Scientist: The target is a helix-turn-helix domain from Eubacteriales: MAKVMVEVKQVDLKTFRQMFGIPEHTVQRWVHTKNFPAYKLGQKWYVDLKAFEKWRETEHANSYKYA

The starting binder is an antibody Fv: VH: QVQLQQSGAELSKPGASVKMSCKASGYTFTLYSLHWIKQRPGQGLEWIGYIDPLEGETEYNQNFKDKATLTADKSSSTAYMELSSLTSEDSAVYYCARLYPAFAYWGQGTTLTVSS VL: DIQLTQSPSSLAVSAGDNVTMSCKSSQSLLASENGIIFLAWYQQKPGQSPKLLIYWASNLQSGVPDRFTGSGSGTDFTLTISRVQVEDLAIYYCHQNFDGHTFGGGTKLEIK

The predicted pose of the binder on its target:
């Protein structure tokens, strides 16, 4: 029986910051940004990792600098 | 292919400052934090700090807070570290490294020699 | 501050031996909500930059031979090298990024 590697698909904000080395202030700004791929479940924010990679590749983060 | 290319060796005098660089290629520079690590001759690894290249935000090891200054230039995909008030204890190899999933990519290192 | 203590500080073995080395953390490195353990292992050969071997305690980095195995939970971690080869001569470091960044003092592996 073959084992399937489970990919981590979403993480809470603390884990997200640890994975990518992102300051808390920056992440708090990002989760309140219209197109940032996060959602709130209860009192906690979660980031969709696949969507995050796409979000940064499409230059969305750079465009907020000038909006 | 991800590469981190660091600037060449430095020879400096005590009390001076030095600025070294780490040029990134093969990935989106602003997607990942860039870290700096010190290794004195024959010794282990010591984390200095990181920069988030997207917004220029930094965090430092308390031991380097008054020693190192990290900056980045998004247009050239280059990170910089300046070391001030040099002493012989600053003689080391300095690495830049990209975080995710851990330090998967390292520069080749910049050797700093501080001598009178 | 999270301390990482590696043992032994050095060891010498014959080619073909299996080798085990330890890294102990002063605090848990487990992100309990998703099971990620923020512990990595690096190999540094003489004159070279460190090379990532294992991330998140047990995940093998791309391009690393599967004779390298990481294991452990929360605070106690092990790197195992099966059938050690001459090119495995190096210093091995553990590293945590659960809170800040800390490296262990290293384990030097020599081949007789």
């Amino acid at each position: 029986m073959a084992k399937v590697m489970v990919e981590v698909k979403q993480v809470d904000l603390k884990t997200f910051r640890q994975m990518f080395g992102i300051p808390e202030h920056t992440v708090q700004r990002w989760v309140h940004t219209k197109n940032f791929p996060a959602y709130k479940l209860g009192q906690k924010w979660y980031v969709d990792l696949k969507a995050f990679e796409k979000w940064r590749e499409t230059e969305h983060a750079n465009s907020y600098k000038y909006a | 292919q991800v590469q981190l290319q660091q600037s060449g060796a430095e020879l400096s005098k005590p009390g001076a400052s030095v600025k070294m660089s780490c040029k990134a290629s093969g990935y989106t520079f602003t997607l990942y934090s860039l870290h700096w690590i010190k290794q004195r001759p024959g010794q282990g690894l010591e984390w200095i700090g990181y920069i988030d290249p997207l917004e220029g935000e930094t965090e430092y090891n308390q031991n380097f807070k008054d020693k190192a200054t990290l900056t980045a230039d998004k247009s050239s995909s280059t990170a910089y570290m300046e070391l001030s008030s040099l002493t012989s204890e600053d003689s080391a190899v300095y690495y830049c490294a990209r975080l995710y999933p851990a330090f998967a990519y390292w520069g080749q290192g910049t050797t700093l020699t501080v001598s009178s | 501050d999270i301390q990482l203590t590696q043992s032994p500080s050095s060891l010498a073995v014959s080619a073909g031996d299996n080798v085990t080395m330890s890294c102990k953390s002063s605090q848990s490195l487990l992100a309990s909500e998703n099971g990620i353990i923020f512990l990595a292992w690096y190999q540094q050969k003489p004159g070279q930059s460190p090379k990532l071997l294992i991330y998140w305690a047990s995940n093998l980095q791309s391009g690393v031979p599967d004779r390298f195995t990481g294991s452990g939970s929360g605070t106690d971690f092990t790197l195992t090298i099966s059938r050690v080869q001459v090119e495995d001569l190096a210093i091995y470091y553990c590293h945590q990024n659960f809170d800040g960044h800390t490296f262990g003092g290293g384990t030097k592996l020599e081949i007789k």

Where do they meet?

Colleague: The heavy chain (HC) covers target Met19 through Pro23, plus Arg29, Trp30 and Arg56. The light chain (LC) centres on the target helix bearing Thr15, Gln18 and Met19. Numbering is sequential along each chain, and residues without HC or LC are the target's. Every structure and change in binding here is predicted rather than measured. Each step builds on the incumbent, the best design so far.

Scientist: HC Ser33 hydrogen-bonds to the Phe20 backbone and rests against Gly21. Does HC Ser33Asn enhance binding?

Colleague: No, it reduces predicted binding and is dropped. No reliable pose emerges, so contacts cannot explain why.

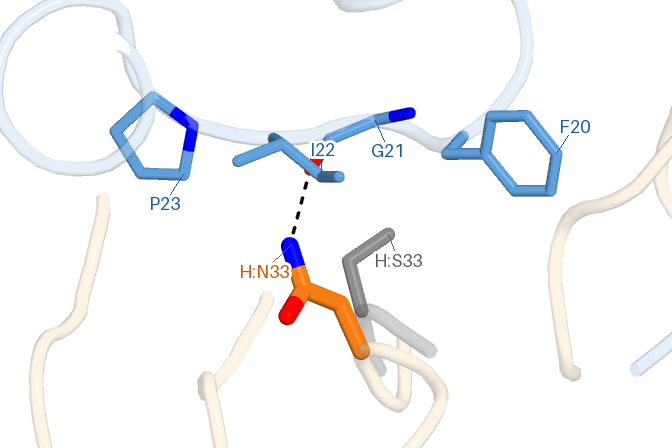
HC Ser33Asn is shown with the old side chain gray, the new one orange and target Phe20 through Pro23 blue. Throughout, dashed lines are the polar contacts of just the one model drawn; the discussion ignores those that don't recur across predictions.

Scientist: HC Leu31 contacts Arg56 through packing and a backbone hydrogen bond, while LC Phe38 lies against Thr15, Gln18 and Met19. What is expected of HC Leu31Val with LC Phe38Tyr?

Colleague: Binding is likely impaired, so the incumbent stays. The variant's placement is uncertain, and neither mutation can be blamed individually.

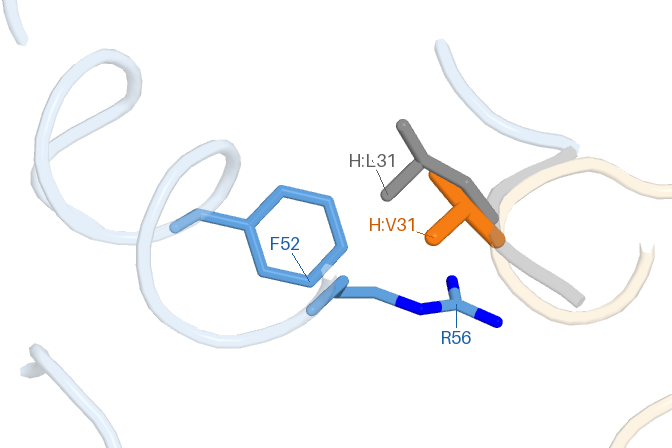
HC Leu31Val is laid onto the earlier pose beside target Phe52 and Arg56.

Scientist: HC Glu55 forms a salt bridge with Arg29 and a hydrogen bond to Trp30, and HC Tyr100 sits against Met19 and Phe20. Does HC Glu55Thr with HC Tyr100Ile disrupt association?

Colleague: Yes, predicted association is disrupted, and both are discarded. Losing a charge pair or an aromatic surface could be responsible, but there is no dependable pose to check.

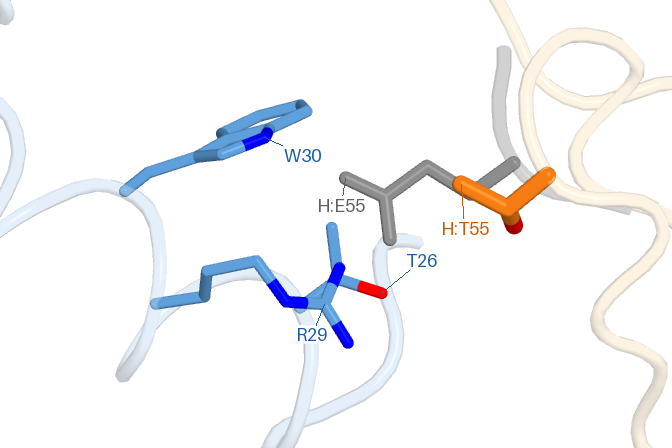
HC Glu55Thr is laid onto the earlier pose near target Thr26, Arg29 and Trp30.

Scientist: HC Leu54 leans on Trp30 and Arg56. Is binding lost with HC Leu54Met?

Colleague: No, it's predicted to be preserved. Methionine contacts Tyr64 instead, perhaps an even trade of packing partners. The incumbent keeps leucine.

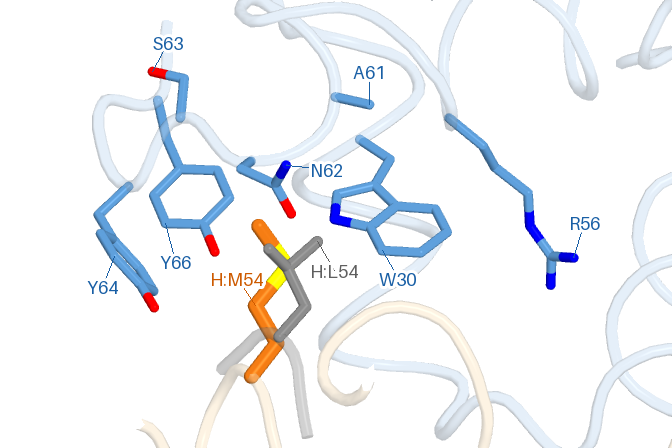
HC Leu54Met is shown with target residues including Trp30, Arg56 and Tyr64.

Scientist: HC Ser33 still touches Phe20 and Gly21, and HC Tyr100 touches Met19 and Phe20. Does HC Ser33Asn with HC Tyr100His enhance binding?

Colleague: Yes, it enhances predicted binding and becomes the incumbent. The pose shifts. HC Asn33 makes a backbone-to-backbone hydrogen bond with Gly21 and meets Pro23, while HC His100 lies against Arg56 and hydrogen-bonds to it. HC Thr30 and HC Leu31 let go of Arg56, and the latter's backbone bonds to Thr26. HC Tyr32 gains packing with Ile22, and HC Asp52 a hydrogen bond to His25.

Since the asparagine alone fares worse, its effect seems to depend on context. Histidine has not been tried alone, so the credit belongs to the pair.

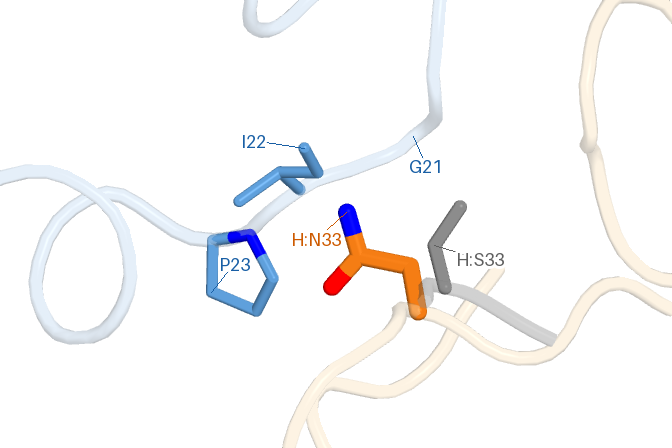
HC Ser33Asn is shown by target Gly21, Ile22 and Pro23, with the old binder laid onto the new pose.

Scientist: LC Asn97 hydrogen-bonds with Gln18, using backbone atoms on each side. How should LC Asn97Pro compare with the incumbent?

Colleague: Binding is likely comparable, and asparagine stays. Proline only grazes Gln18, and HC Leu99 loses Phe20, but new packing between HC Tyr32 and Trp30 may compensate.

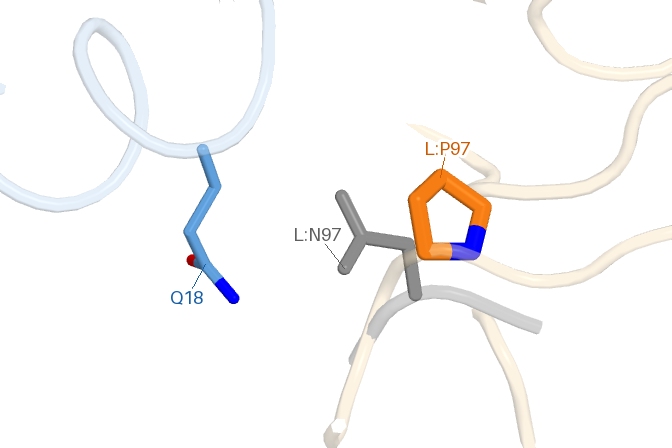
LC Asn97Pro is shown beside target Gln18.

Scientist: HC Leu31 now rests on Trp30, with its backbone bonded to Thr26. Does HC Leu31Asp disrupt association?

Colleague: No, association is predicted to be promoted, and the mutation is carried forward. Aspartate keeps the backbone bond, packs against Thr26 and forms a salt bridge with Arg29, while HC Tyr32 gains contact with Trp30. A negative charge probably suits a position within reach of that arginine.

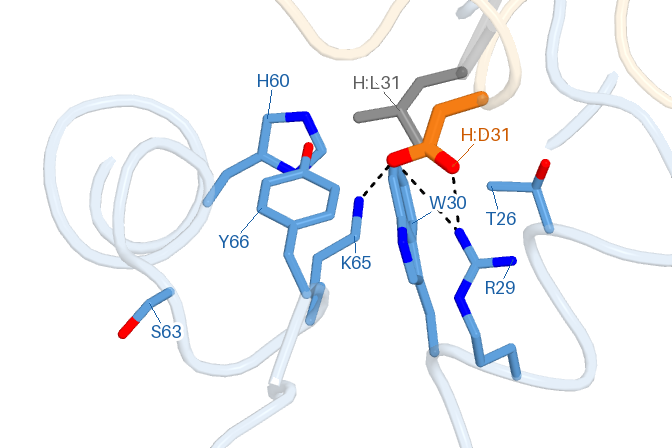
HC Leu31Asp is shown with target residues including Thr26, Arg29 and Trp30.

Scientist: HC Pro101 sits against Phe20. Is binding lost with HC Pro101Gly?

Colleague: No, the prediction is a gain, giving a new incumbent. Glycine forms a backbone-to-backbone hydrogen bond with Met19, and HC His100 adds a hydrogen bond to Glu53. Unlike proline, glycine has a backbone NH and considerable flexibility, which may let the loop settle against the helix end.

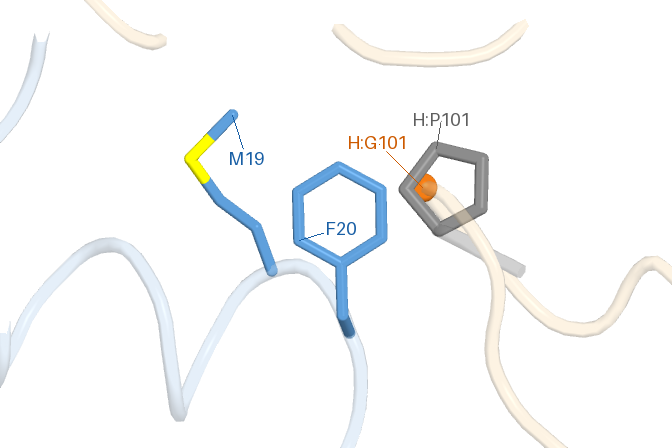
HC Pro101Gly is shown beside target Met19 and Phe20.

Scientist: HC Leu99 contacts Phe20 and Gly21. Does HC Leu99Ile enhance binding?

Colleague: No, computed binding is essentially unaltered, so leucine remains. Isoleucine touches the same residues, suggesting that either hydrophobic shape fits.

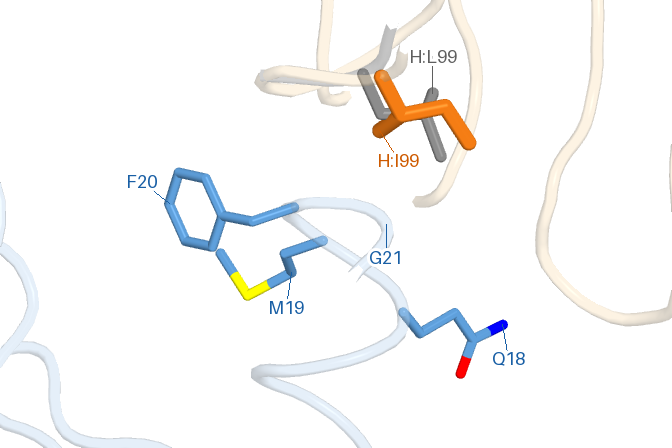
HC Leu99Ile is shown with target Gln18 through Gly21.

Scientist: In the current pose, HC Leu54 lies against His25. What is expected of HC Leu54Met here?

Colleague: Binding is likely comparable, and the incumbent stands. Methionine also meets His25, apparently offering equivalent packing.

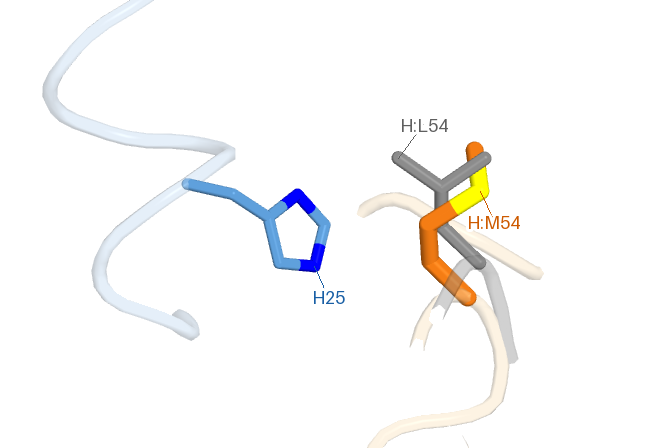
HC Leu54Met is shown beside target His25.

Scientist: LC Asn34 touches Val11 and Thr15, hydrogen-bonding to the latter. Does LC Asn34Ser disrupt association?

Colleague: No, modelled association is about the same, and the mutation is not kept. The shorter serine loses the bond and only brushes both residues, so these contacts may contribute little.

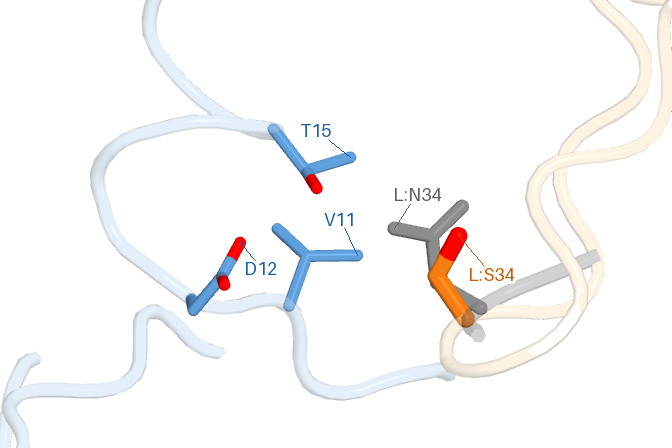
LC Asn34Ser is shown near target Val11, Asp12 and Thr15.

Scientist: LC Ser32 has no stable target contact, while LC Asn34 meets Val11 and Thr15. Is binding lost with LC Ser32Glu plus LC Asn34Ser?

Colleague: No, it's expected to be preserved, though neither is adopted. Glutamate finds no lasting partner, and serine skims Val8, Val11 and Thr15. The added charge probably faces solvent.

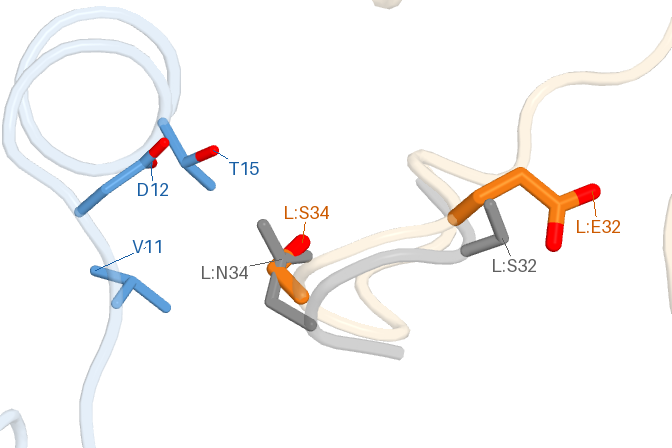
LC Ser32Glu and LC Asn34Ser are shown near target Val11, Asp12 and Thr15.

Scientist: LC Ile36 rests on Met19. Does LC Ile36Val enhance binding?

Colleague: No, predicted binding hardly changes, and isoleucine stays. Valine contacts Val8 and Thr15 as well as Met19, but touching more residues need not mean better packing.

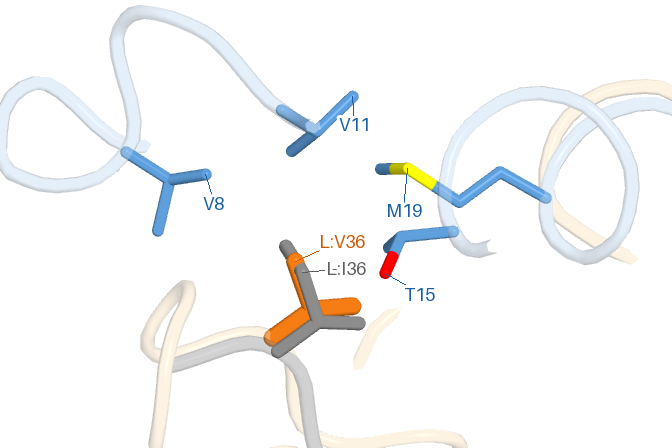
LC Ile36Val is shown with target Val8, Val11, Thr15 and Met19.

Scientist: LC Gly35 makes no consistent contact with the target. What is the expected outcome of LC Gly35Leu?

Colleague: Likely comparable to the incumbent, which keeps glycine. Leucine just reaches Lys9, probably burying too little surface to matter.

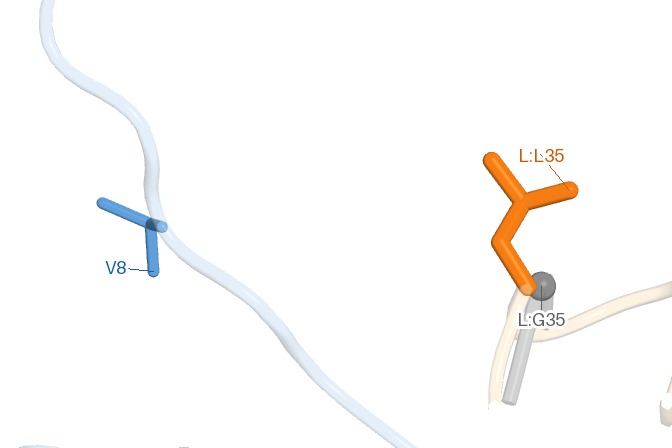
LC Gly35Leu is shown near target Val8.

Scientist: At that same unengaged glycine, does LC Gly35Phe disrupt association?

Colleague: No, predicted association is largely unaffected, and glycine again remains. Phenylalanine only grazes Val8. Tolerance of both bulky replacements suggests an open edge of the interface.

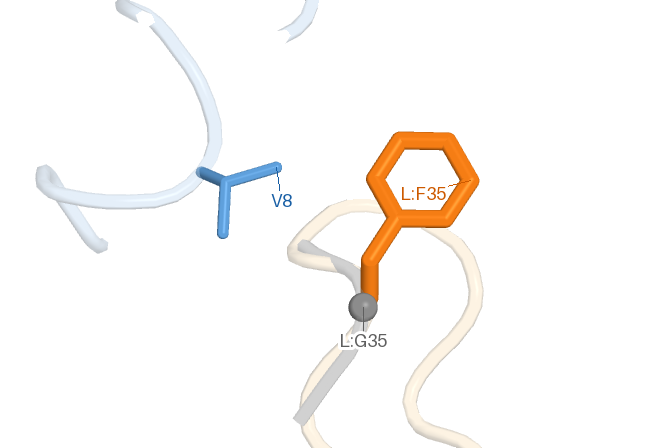
LC Gly35Phe is shown near target Val8.

Scientist: Which design is best overall?

Colleague: The one carrying HC Leu31Asp, HC Ser33Asn, HC Tyr100His and HC Pro101Gly. It is predicted to bind far better than the start, with a confidently modelled interface.

Its sequence is: VH: QVQLQQSGAELSKPGASVKMSCKASGYTFTDYNLHWIKQRPGQGLEWIGYIDPLEGETEYNQNFKDKATLTADKSSSTAYMELSSLTSEDSAVYYCARLHGAFAYWGQGTTLTVSS VL: DIQLTQSPSSLAVSAGDNVTMSCKSSQSLLASENGIIFLAWYQQKPGQSPKLLIYWASNLQSGVPDRFTGSGSGTDFTLTISRVQVEDLAIYYCHQNFDGHTFGGGTKLEIK

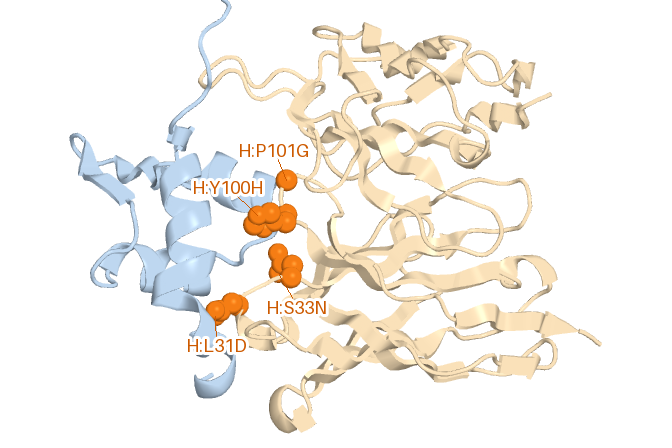
The whole final complex shows the target in pale blue, the binder in pale orange and the changed side chains as orange spheres.

Scientist: What does this target want from a binder?

Colleague: The predictions favor backbone hydrogen bonds around the helix end and adjoining loop: from glycine at HC 101 to Met19, and from HC Asn33 to Gly21. They favor pairing that asparagine with a polar ring, histidine, at HC 100, which reaches Glu53 and Arg56. Acidic side chains suit HC 31, facing Arg29, and HC 52, facing His25.

Hydrophobic and aromatic side chains supply the packing. HC Leu99, LC Ile36, LC Phe38 and LC Trp56 cover the Met19 and Phe20 patch, while HC Tyr32 meets Ile22 and Trp30.

Little is predicted to come from similar hydrophobic replacements at HC 54, HC 99 or LC 36, or from the changes tried at LC 32, 34, 35 and 97. In the starting design, the predictions argue against HC Ser33Asn alone, HC Leu31Val with LC Phe38Tyr, and HC Glu55Thr with HC Tyr100Ile.